The target is a LytTR family transcriptional regulator from Eubacteriales.

Target sequence: MLIRTEIDGKYKEIELHVCNSEETGEVRDIVHELHELYDRRIAGVDARGNRCMLNPGEVVSAYAEGQKVMILGTDGTYTVQKKLYELEEELGERNFVRISKSEIVNVGKIKNLDMSVTGTIKICMKNGYETFVSRRNVSKIKERLLSERSVKNS

Starting binder: SRREEILRIFEEIVRRYPLSKEAFKEILGTLSFIIWLLDDDRAERILEELKEKYKDDPELREIYKKAVKPGNMNFTIEELRRYERELQ

Predicted structure:
């Protein structure tokens, strides 16, 4: 497969051209994969100020910090130009749960829960990030993680 | 049920026997987990009996004080789901 880059001031955005003599299954698979990667990316700004795109699978946590909305990604921290509730809608409910007024976590990236004898819950993410569930969300987290889900290791 | 059997045993142990540090820690942790996971009223009552019996023991009070902070009862998501099924 030949891959080439053309950089010219005439382009206003990145274009991907899949060129072949006919539309084979491989061509359709490549185009589908490109749509999955591109259409799922969340716009953010990394710590160096570079614009970047994240897919939901790169998001560990989304949280409010002051008046900014941040993403803790698998590879670093990003600023997002959206309100937390708007980002929550974009992420969807499939793999994300709101754990407080200021934070959403990726449930697929939870390693374990540490709890106290008084019911305080600390979530430990697979990447080592730790955060606390607010009291009003404890029941929701219990229900989301335990009930009505298929058991993989029963 | 398995939960009822565990609570029956713990209730008897708490009421009839002095507890070692290890037994106190195990019973405290297990009752707290059952209360959180299943909202079990009997487990709550046994926990109160445990706390009252040992409120004046300085060593066991230190164990309790550490247990009110996260970090002492750690569960993977897979373990939590297994326990919910087994304890129903």
């Amino acid at each position: 497969m030949l891959i080439r880059t053309e950089i010219d001031g005439k382009y206003k955005e990145i274009e991907l051209h899949v060129c072949n003599s006919e539309e084979t299954g491989e061509v359709r698979d490549i185009v589908h994969e490109l749509h999955e990667l591109y259409d799922r990316r969340i716009a953010g700004v990394d710590a160096r100020g570079n614009r970047c795109m994240l897919n939901p699978g790169e998001v560990v946590s989304a949280y409010a910090e002051g008046q900014k909305v941040m993403i803790l990604g698998t590879d670093g921290t990003y600023t997002v130009q959206k309100k937390l509730y708007e980002l929550e809608e974009e992420l969807g409910e499939r793999n994300f749960v709101r754990i407080s007024k200021s934070e959403i976590v990726n449930v697929g990236k939870i390693k374990n829960l540490d709890m106290s004898v008084t019911g305080t819950i600390k979530i430990c993410m697979k990447n080592g990030y730790e955060t606390f569930v607010s009291r009003r969300n404890v029941s929701k987290i219990k229900e989301r993680l335990l009930s009505e889900r298929s058991v993989k290791n029963s | 049920s398995r939960r009822e059997e565990i609570l029956r045993i713990f209730e008897e142990i708490v009421r009839r026997y002095p507890l070692s540090k290890e037994a106190f820690k195990e019973i405290l942790g297990t009752l707290s987990f059952i209360i959180w996971l299943l909202d079990d009223d009997r487990a709550e009552r046994i926990l109160e009996e445990l706390k009252e019996k040992y409120k004046d023991d300085p060593e066991l009070r230190e164990i309790y004080k550490k247990a009110v902070k996260p970090g002492n009862m750690n569960f993977t998501i897979e373990e939590l789901r297994r326990y919910e099924r087994e304890l129903q």

Every structure and every change in binding described here is a computed prediction, not a measurement.

## Step 1

We begin with binder replacements L28F, F75H, I77V and R81E. On the target, L28 touches V117, F75 touches M115 and pairs backbones with L113, I77 meets I110 and L145, and R81 hydrogen-bonds to the L145 backbone near R149.

Judged against the incumbent, here the starting design, the variant's predicted hold is looser. It cannot be placed reliably, so the cause stays open.

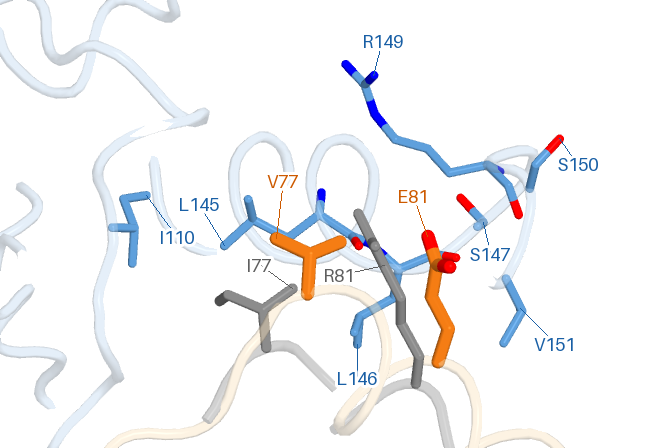
R81E and I77V, overlaid on the earlier pose near target I110, L145 and R149, with old side chains gray, new ones orange and target residues blue. The close-ups each come from a single predicted structure, whose polar contacts are dashed; the text follows the consensus of the predictions, so the two can differ.

## Step 2

Next come L28V, D39E, K69R and N74F. Binder L28 touches target V117, D39 forms a salt bridge with target K142, K69 grazes target S116, and N74 hydrogen-bonds to target N112 and D114.

The prediction is strongly affinity-reducing, with no trustworthy pose. Phenylalanine cannot make asparagine's side-chain hydrogen bonds, which may contribute.

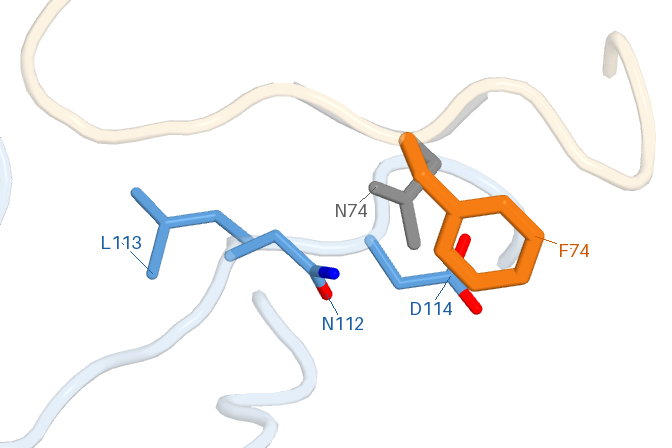
N74F beside target N112, L113 and D114.

## Step 3

Now take S32T and V68W. Binder S32 rests against target V117, while V68 touches target T118 and hydrogen-bonds through its backbone to target S116.

With these replacements, the complex is expected to form less readily. The pose is uncertain, though tryptophan might crowd this target loop.

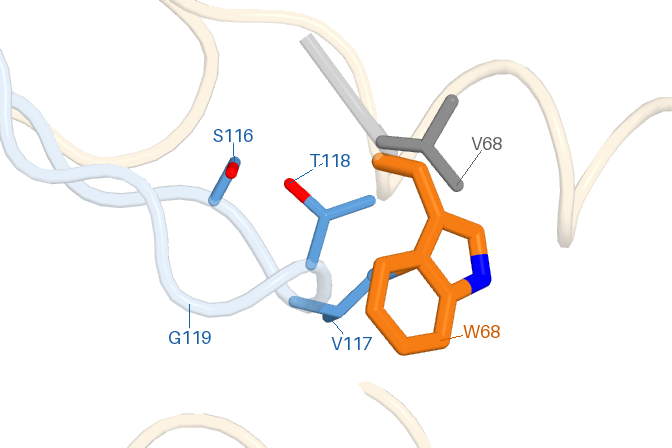
V68W beside target S116, V117 and T118.

## Step 4

Consider W36F and E84Y. Binder W36, in helix 2, lies against target M115, I121 and K142; E84, in helix 5, only brushes target L146.

This binder is predicted to outbind the incumbent by a wide margin, and both replacements carry forward. F36 keeps tryptophan's contacts, Y84 settles against target L146, and binder S32 gains a hydrogen bond to the target's V117 backbone. Aromatic rings plausibly suit both nonpolar patches, but we cannot divide the credit.

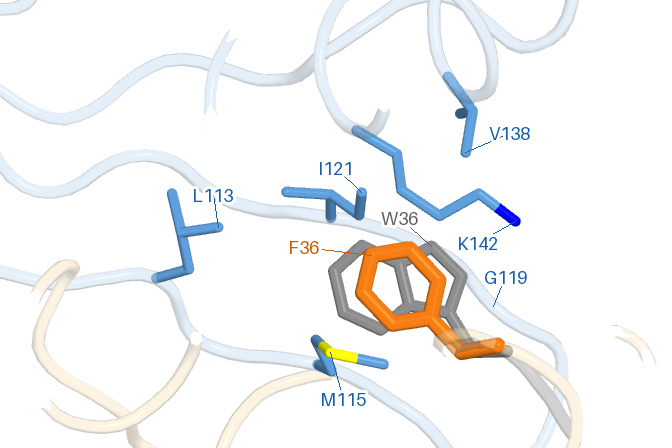
W36F among target M115, I121, V138 and K142.

## Step 5

We turn to L37V and N74K. Binder L37 touches target L146, and N74 hydrogen-bonds to target N112.

Against the incumbent, the variant is predicted to bind more weakly. V37 still reaches target L146. K74 lies along target N112 and D114 without hydrogen-bonding, and binder S32 loses its hydrogen bond. Lysine may be too long for this polar spot.

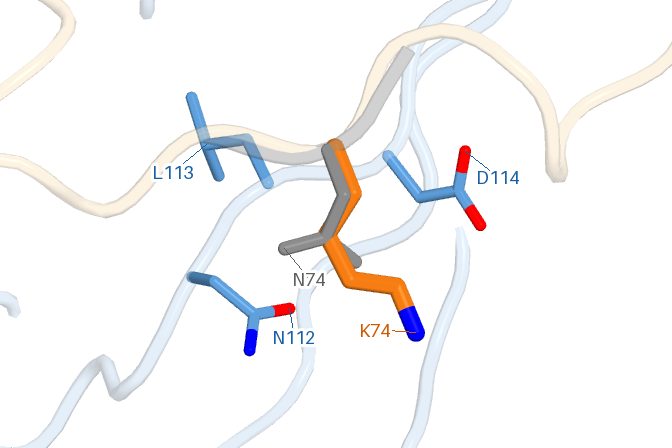
N74K beside target N112 and D114.

## Step 6

Here we have F75L and R81T. Binder F75 covers target M115, and R81 hydrogen-bonds to the target's L145 backbone.

The modelled complex is much less stable. L75 keeps its backbone pairing with target L113 but loses M115, and T81 merely skims target L145 and L146. Both side chains probably fall short of their partners.

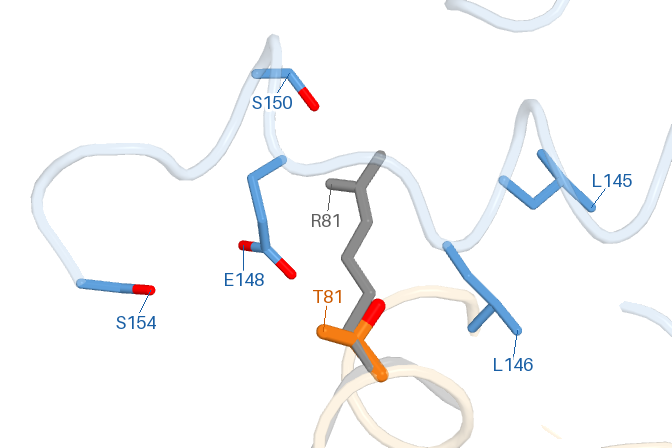
R81T near target L145 and L146.

## Step 7

This step combines D41E, N74S, I77P and R81Q. Binder D41 has no lasting partner; N74 bonds to target N112, I77 touches target I110 and L145, and R81 bonds to the L145 backbone.

The predicted hold is firmer than the incumbent's, so all four are kept. E41 stays clear of the target. S74 hydrogen-bonds to target N112 and D114, P77 retains target I110, and Q81 bonds to the target backbone at L145 and S147. Glutamine may help by donating hydrogen bonds without bringing positive charge near target R149, though no replacement is isolated.

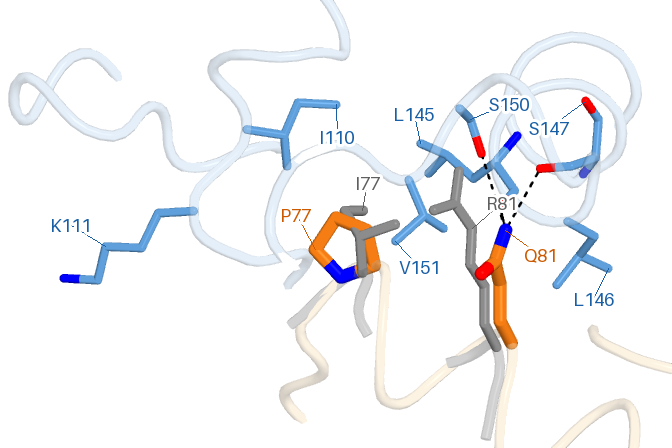
R81Q and I77P near target I110, L145, S147 and V151.

## Step 8

Next are F36Q and V68H. Binder F36 sits among target M115, I121, V138 and K142, and V68 contacts target S116 and T118.

The pair is predicted to reduce affinity sharply. Q36 keeps target M115 and bonds to the S116 backbone, but leaves I121, V138 and K142. H68 touches target V117 and T118 without the old backbone bond. A polar amide seems a poor filling for the ring's pocket.

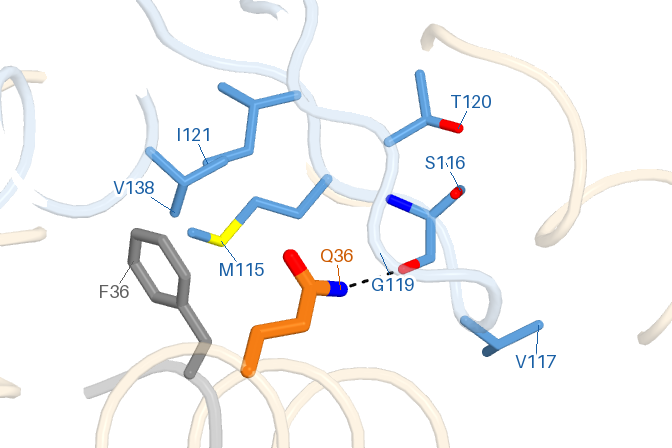
F36Q near target M115, S116, I121 and V138.

## Step 9

Now consider F36A and P70V. Binder F36 occupies that same pocket, and loop residue P70 rests on target T120 and F132.

The complex is expected to form far less readily. A36 packs against only target M115, V70 just grazes target S116, and binder L28 and S32 release target V117. An emptied pocket and a less rigid loop could both contribute.

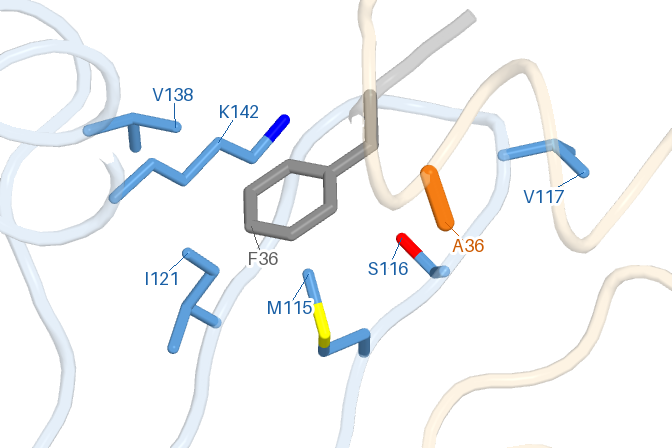
F36A near target M115, I121, V138 and K142.

## Step 10

We move to L28K and Y84W. Binder L28 leans on target V117, and Y84 on target L146.

This binder is predicted to underperform the incumbent badly. W84 still covers target L146, but K28 hardly reaches target V117, which also loses binder S32 and Y64. That points tentatively to lysine disrupting the nonpolar cluster around the valine.

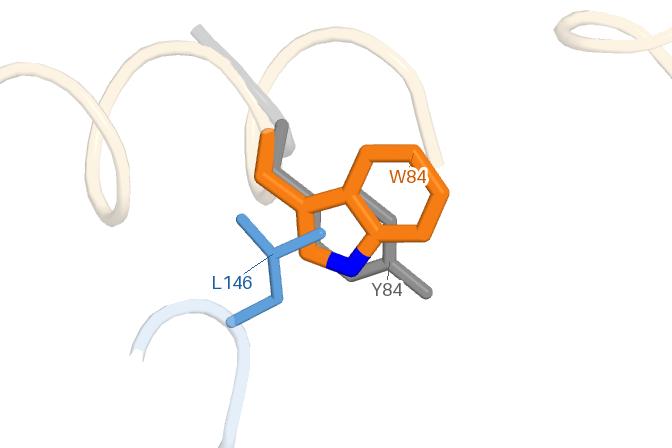
Y84W against target L146.

## Step 11

Here F36Q comes with L80H. Binder F36 fills the pocket by target M115, and L80 touches target L113.

Compared with the incumbent, predicted binding is far weaker. No dependable pose emerges, but making two hydrophobic contacts polar is a plausible cause.

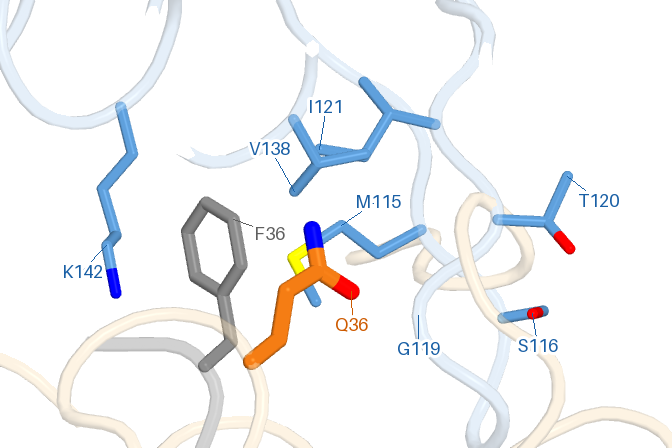
F36Q, overlaid on the earlier pose near target M115, I121, V138 and K142.

## Step 12

Take L28A and T76S. Binder L28 contacts target V117, while T76 skims target K111 and N112.

The complex is predicted to be considerably less stable. S76 behaves much like threonine. A28 scarcely meets target V117, and binder S32 and A67 lose it, including A67's backbone hydrogen bond. Leucine's bulk may help seat that target loop.

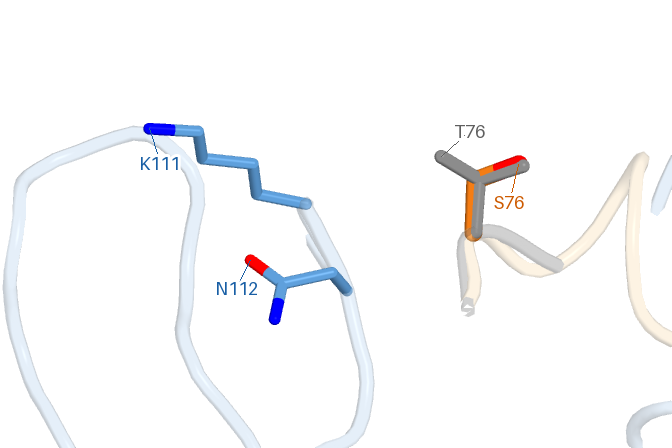
T76S beside target K111 and N112.

## Step 13

Next come G29R and L80I. Binder G29, in helix 2, brushes target V117; L80, in helix 5, touches target L113.

The variant's computed hold is firmer, and it becomes the incumbent. R29 finds no steady partner, and I80 keeps target L113. Elsewhere, binder L47 replaces S32 against target V117, and the V68 backbone bonds to target T118. A subtle reseating may be responsible; the replaced residues' own contacts do not explain the gain.

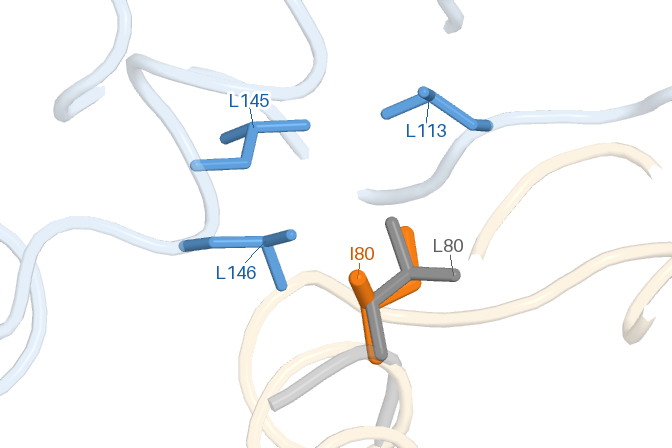
L80I near target L113, L145 and L146.

## Step 14

Now we have L47R and P77A. Binder L47, in helix 3, touches target V117, and P77 touches target I110.

The predicted effect is affinity-reducing. R47 still meets target V117 and bonds to its backbone, but binder A67 stops packing there, and A77 only grazes target I110. The new hydrogen bond apparently cannot repay the lost packing.

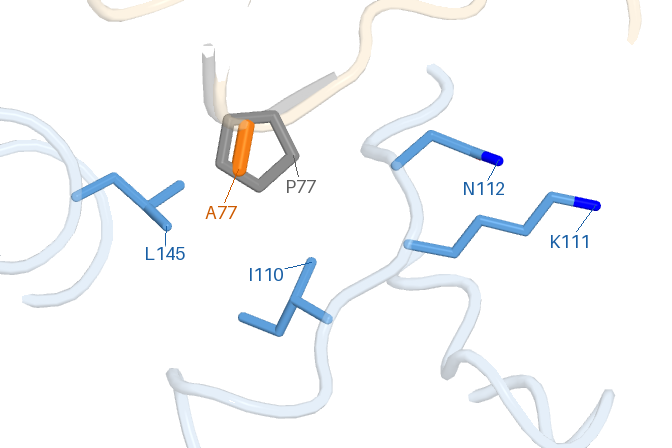
P77A near target I110, K111, N112 and L145.

## Step 15

Consider L47E and K69M. Binder L47 rests on target V117, and K69 lightly touches target S116.

This complex is expected to form much less readily. Neither new side chain holds a target contact, and binder P70 slips off target D114 and S116. A carboxylate is probably unwelcome beside the valine.

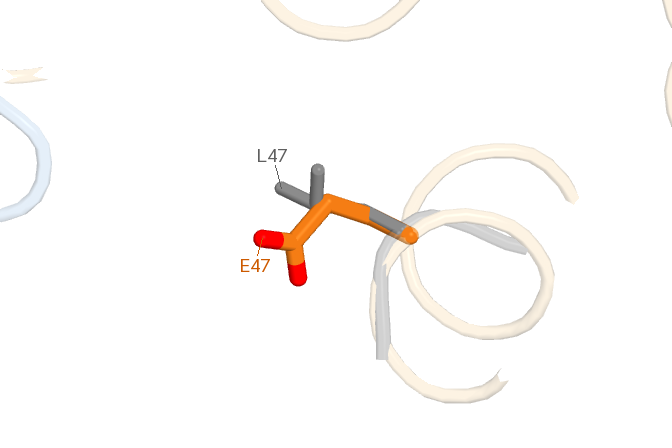
L47E, with the old binder overlaid on the new pose and no target residue close enough to draw.

## Step 16

We turn to L28I and P70R. Binder L28 touches target V117, while P70 nestles among target D114, S116, T120, K122 and F132.

The variant is predicted to fall far behind the incumbent. R70 retains only target F132, and binder I28, L47 and Y64 are all off target V117. Proline's compact ring and leucine's particular shape may both matter.

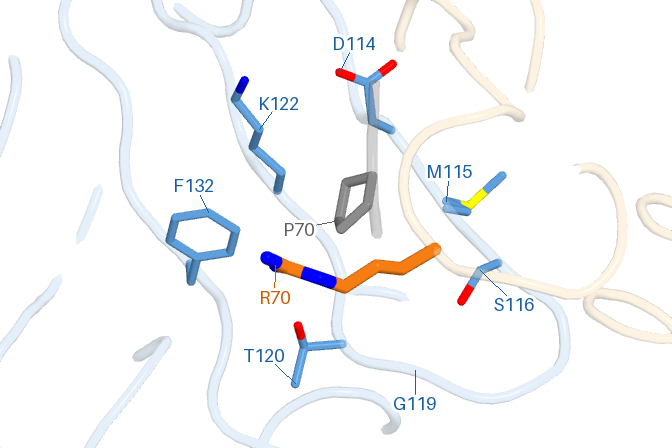
P70R near target D114, T120, K122 and F132.

## Step 17

Here the replacements are F36M and Q81W. Binder F36 contacts target M115, I121, V138 and K142, and Q81 bonds to the target's L145 backbone.

Predicted binding is much weaker than the incumbent's. M36 keeps target M115 and I121 but loses V138 and K142. W81 spreads over target L146, E148 and V151, giving up the hydrogen bond. Nonpolar bulk alone seems insufficient.

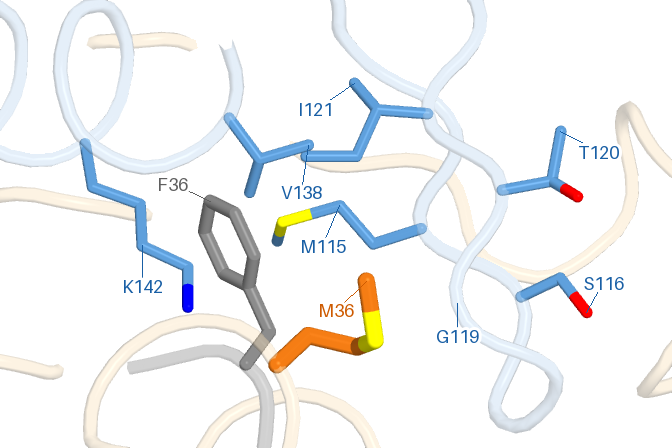
F36M near target M115, I121, V138 and K142.

## What the target wants

The best design comes from step 13 and is predicted to bind far better than the start. It carries G29R, W36F, D41E, N74S, I77P, L80I, Q81 in place of arginine, and E84Y.

Final binder: SRREEILRIFEEIVRRYPLSKEAFKEILRTLSFIIFLLDDERAERILEELKEKYKDDPELREIYKKAVKPGNMSFTPEEIQRYYRELQ

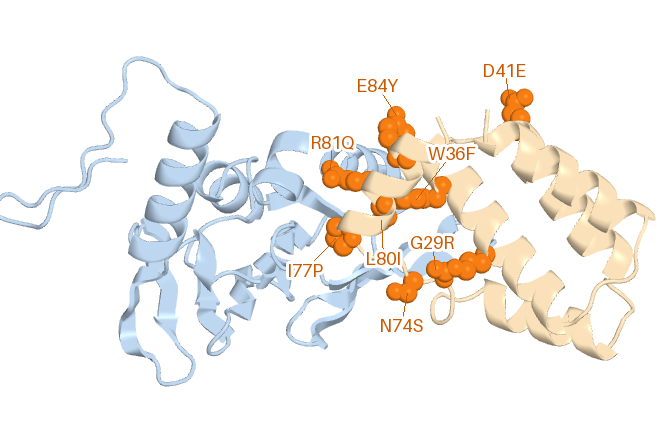
The final complex, with the target pale blue, the binder pale orange and side chains that differ from the start as orange spheres.

Since replacements always came in groups, each preference is an inference. The predictions favor an aromatic ring at binder position 36, preferably phenylalanine, against target M115, I121, V138 and K142, with binder D39 nearby for the salt bridge. They favor surrounding target V117 with binder L28, L47, Y64 and A67.

In the binder loop, they favor proline at 70, a small polar residue at 74 facing target N112, and phenylalanine at 75 over target M115. Binder M73 and F75 pair backbones with target M115 and L113. Along helix 5, they favor P77 on target I110, an aliphatic residue at 80 on target L113, glutamine at 81 bonding to the target's L145 backbone, and tyrosine at 84 on target L146.

The predictions disfavor charge at binder positions 28 and 47, nonaromatic residues at 36, and large side chains at 68 and 74. Even conservative substitutions for binder L28 appear only in variants predicted to bind more weakly.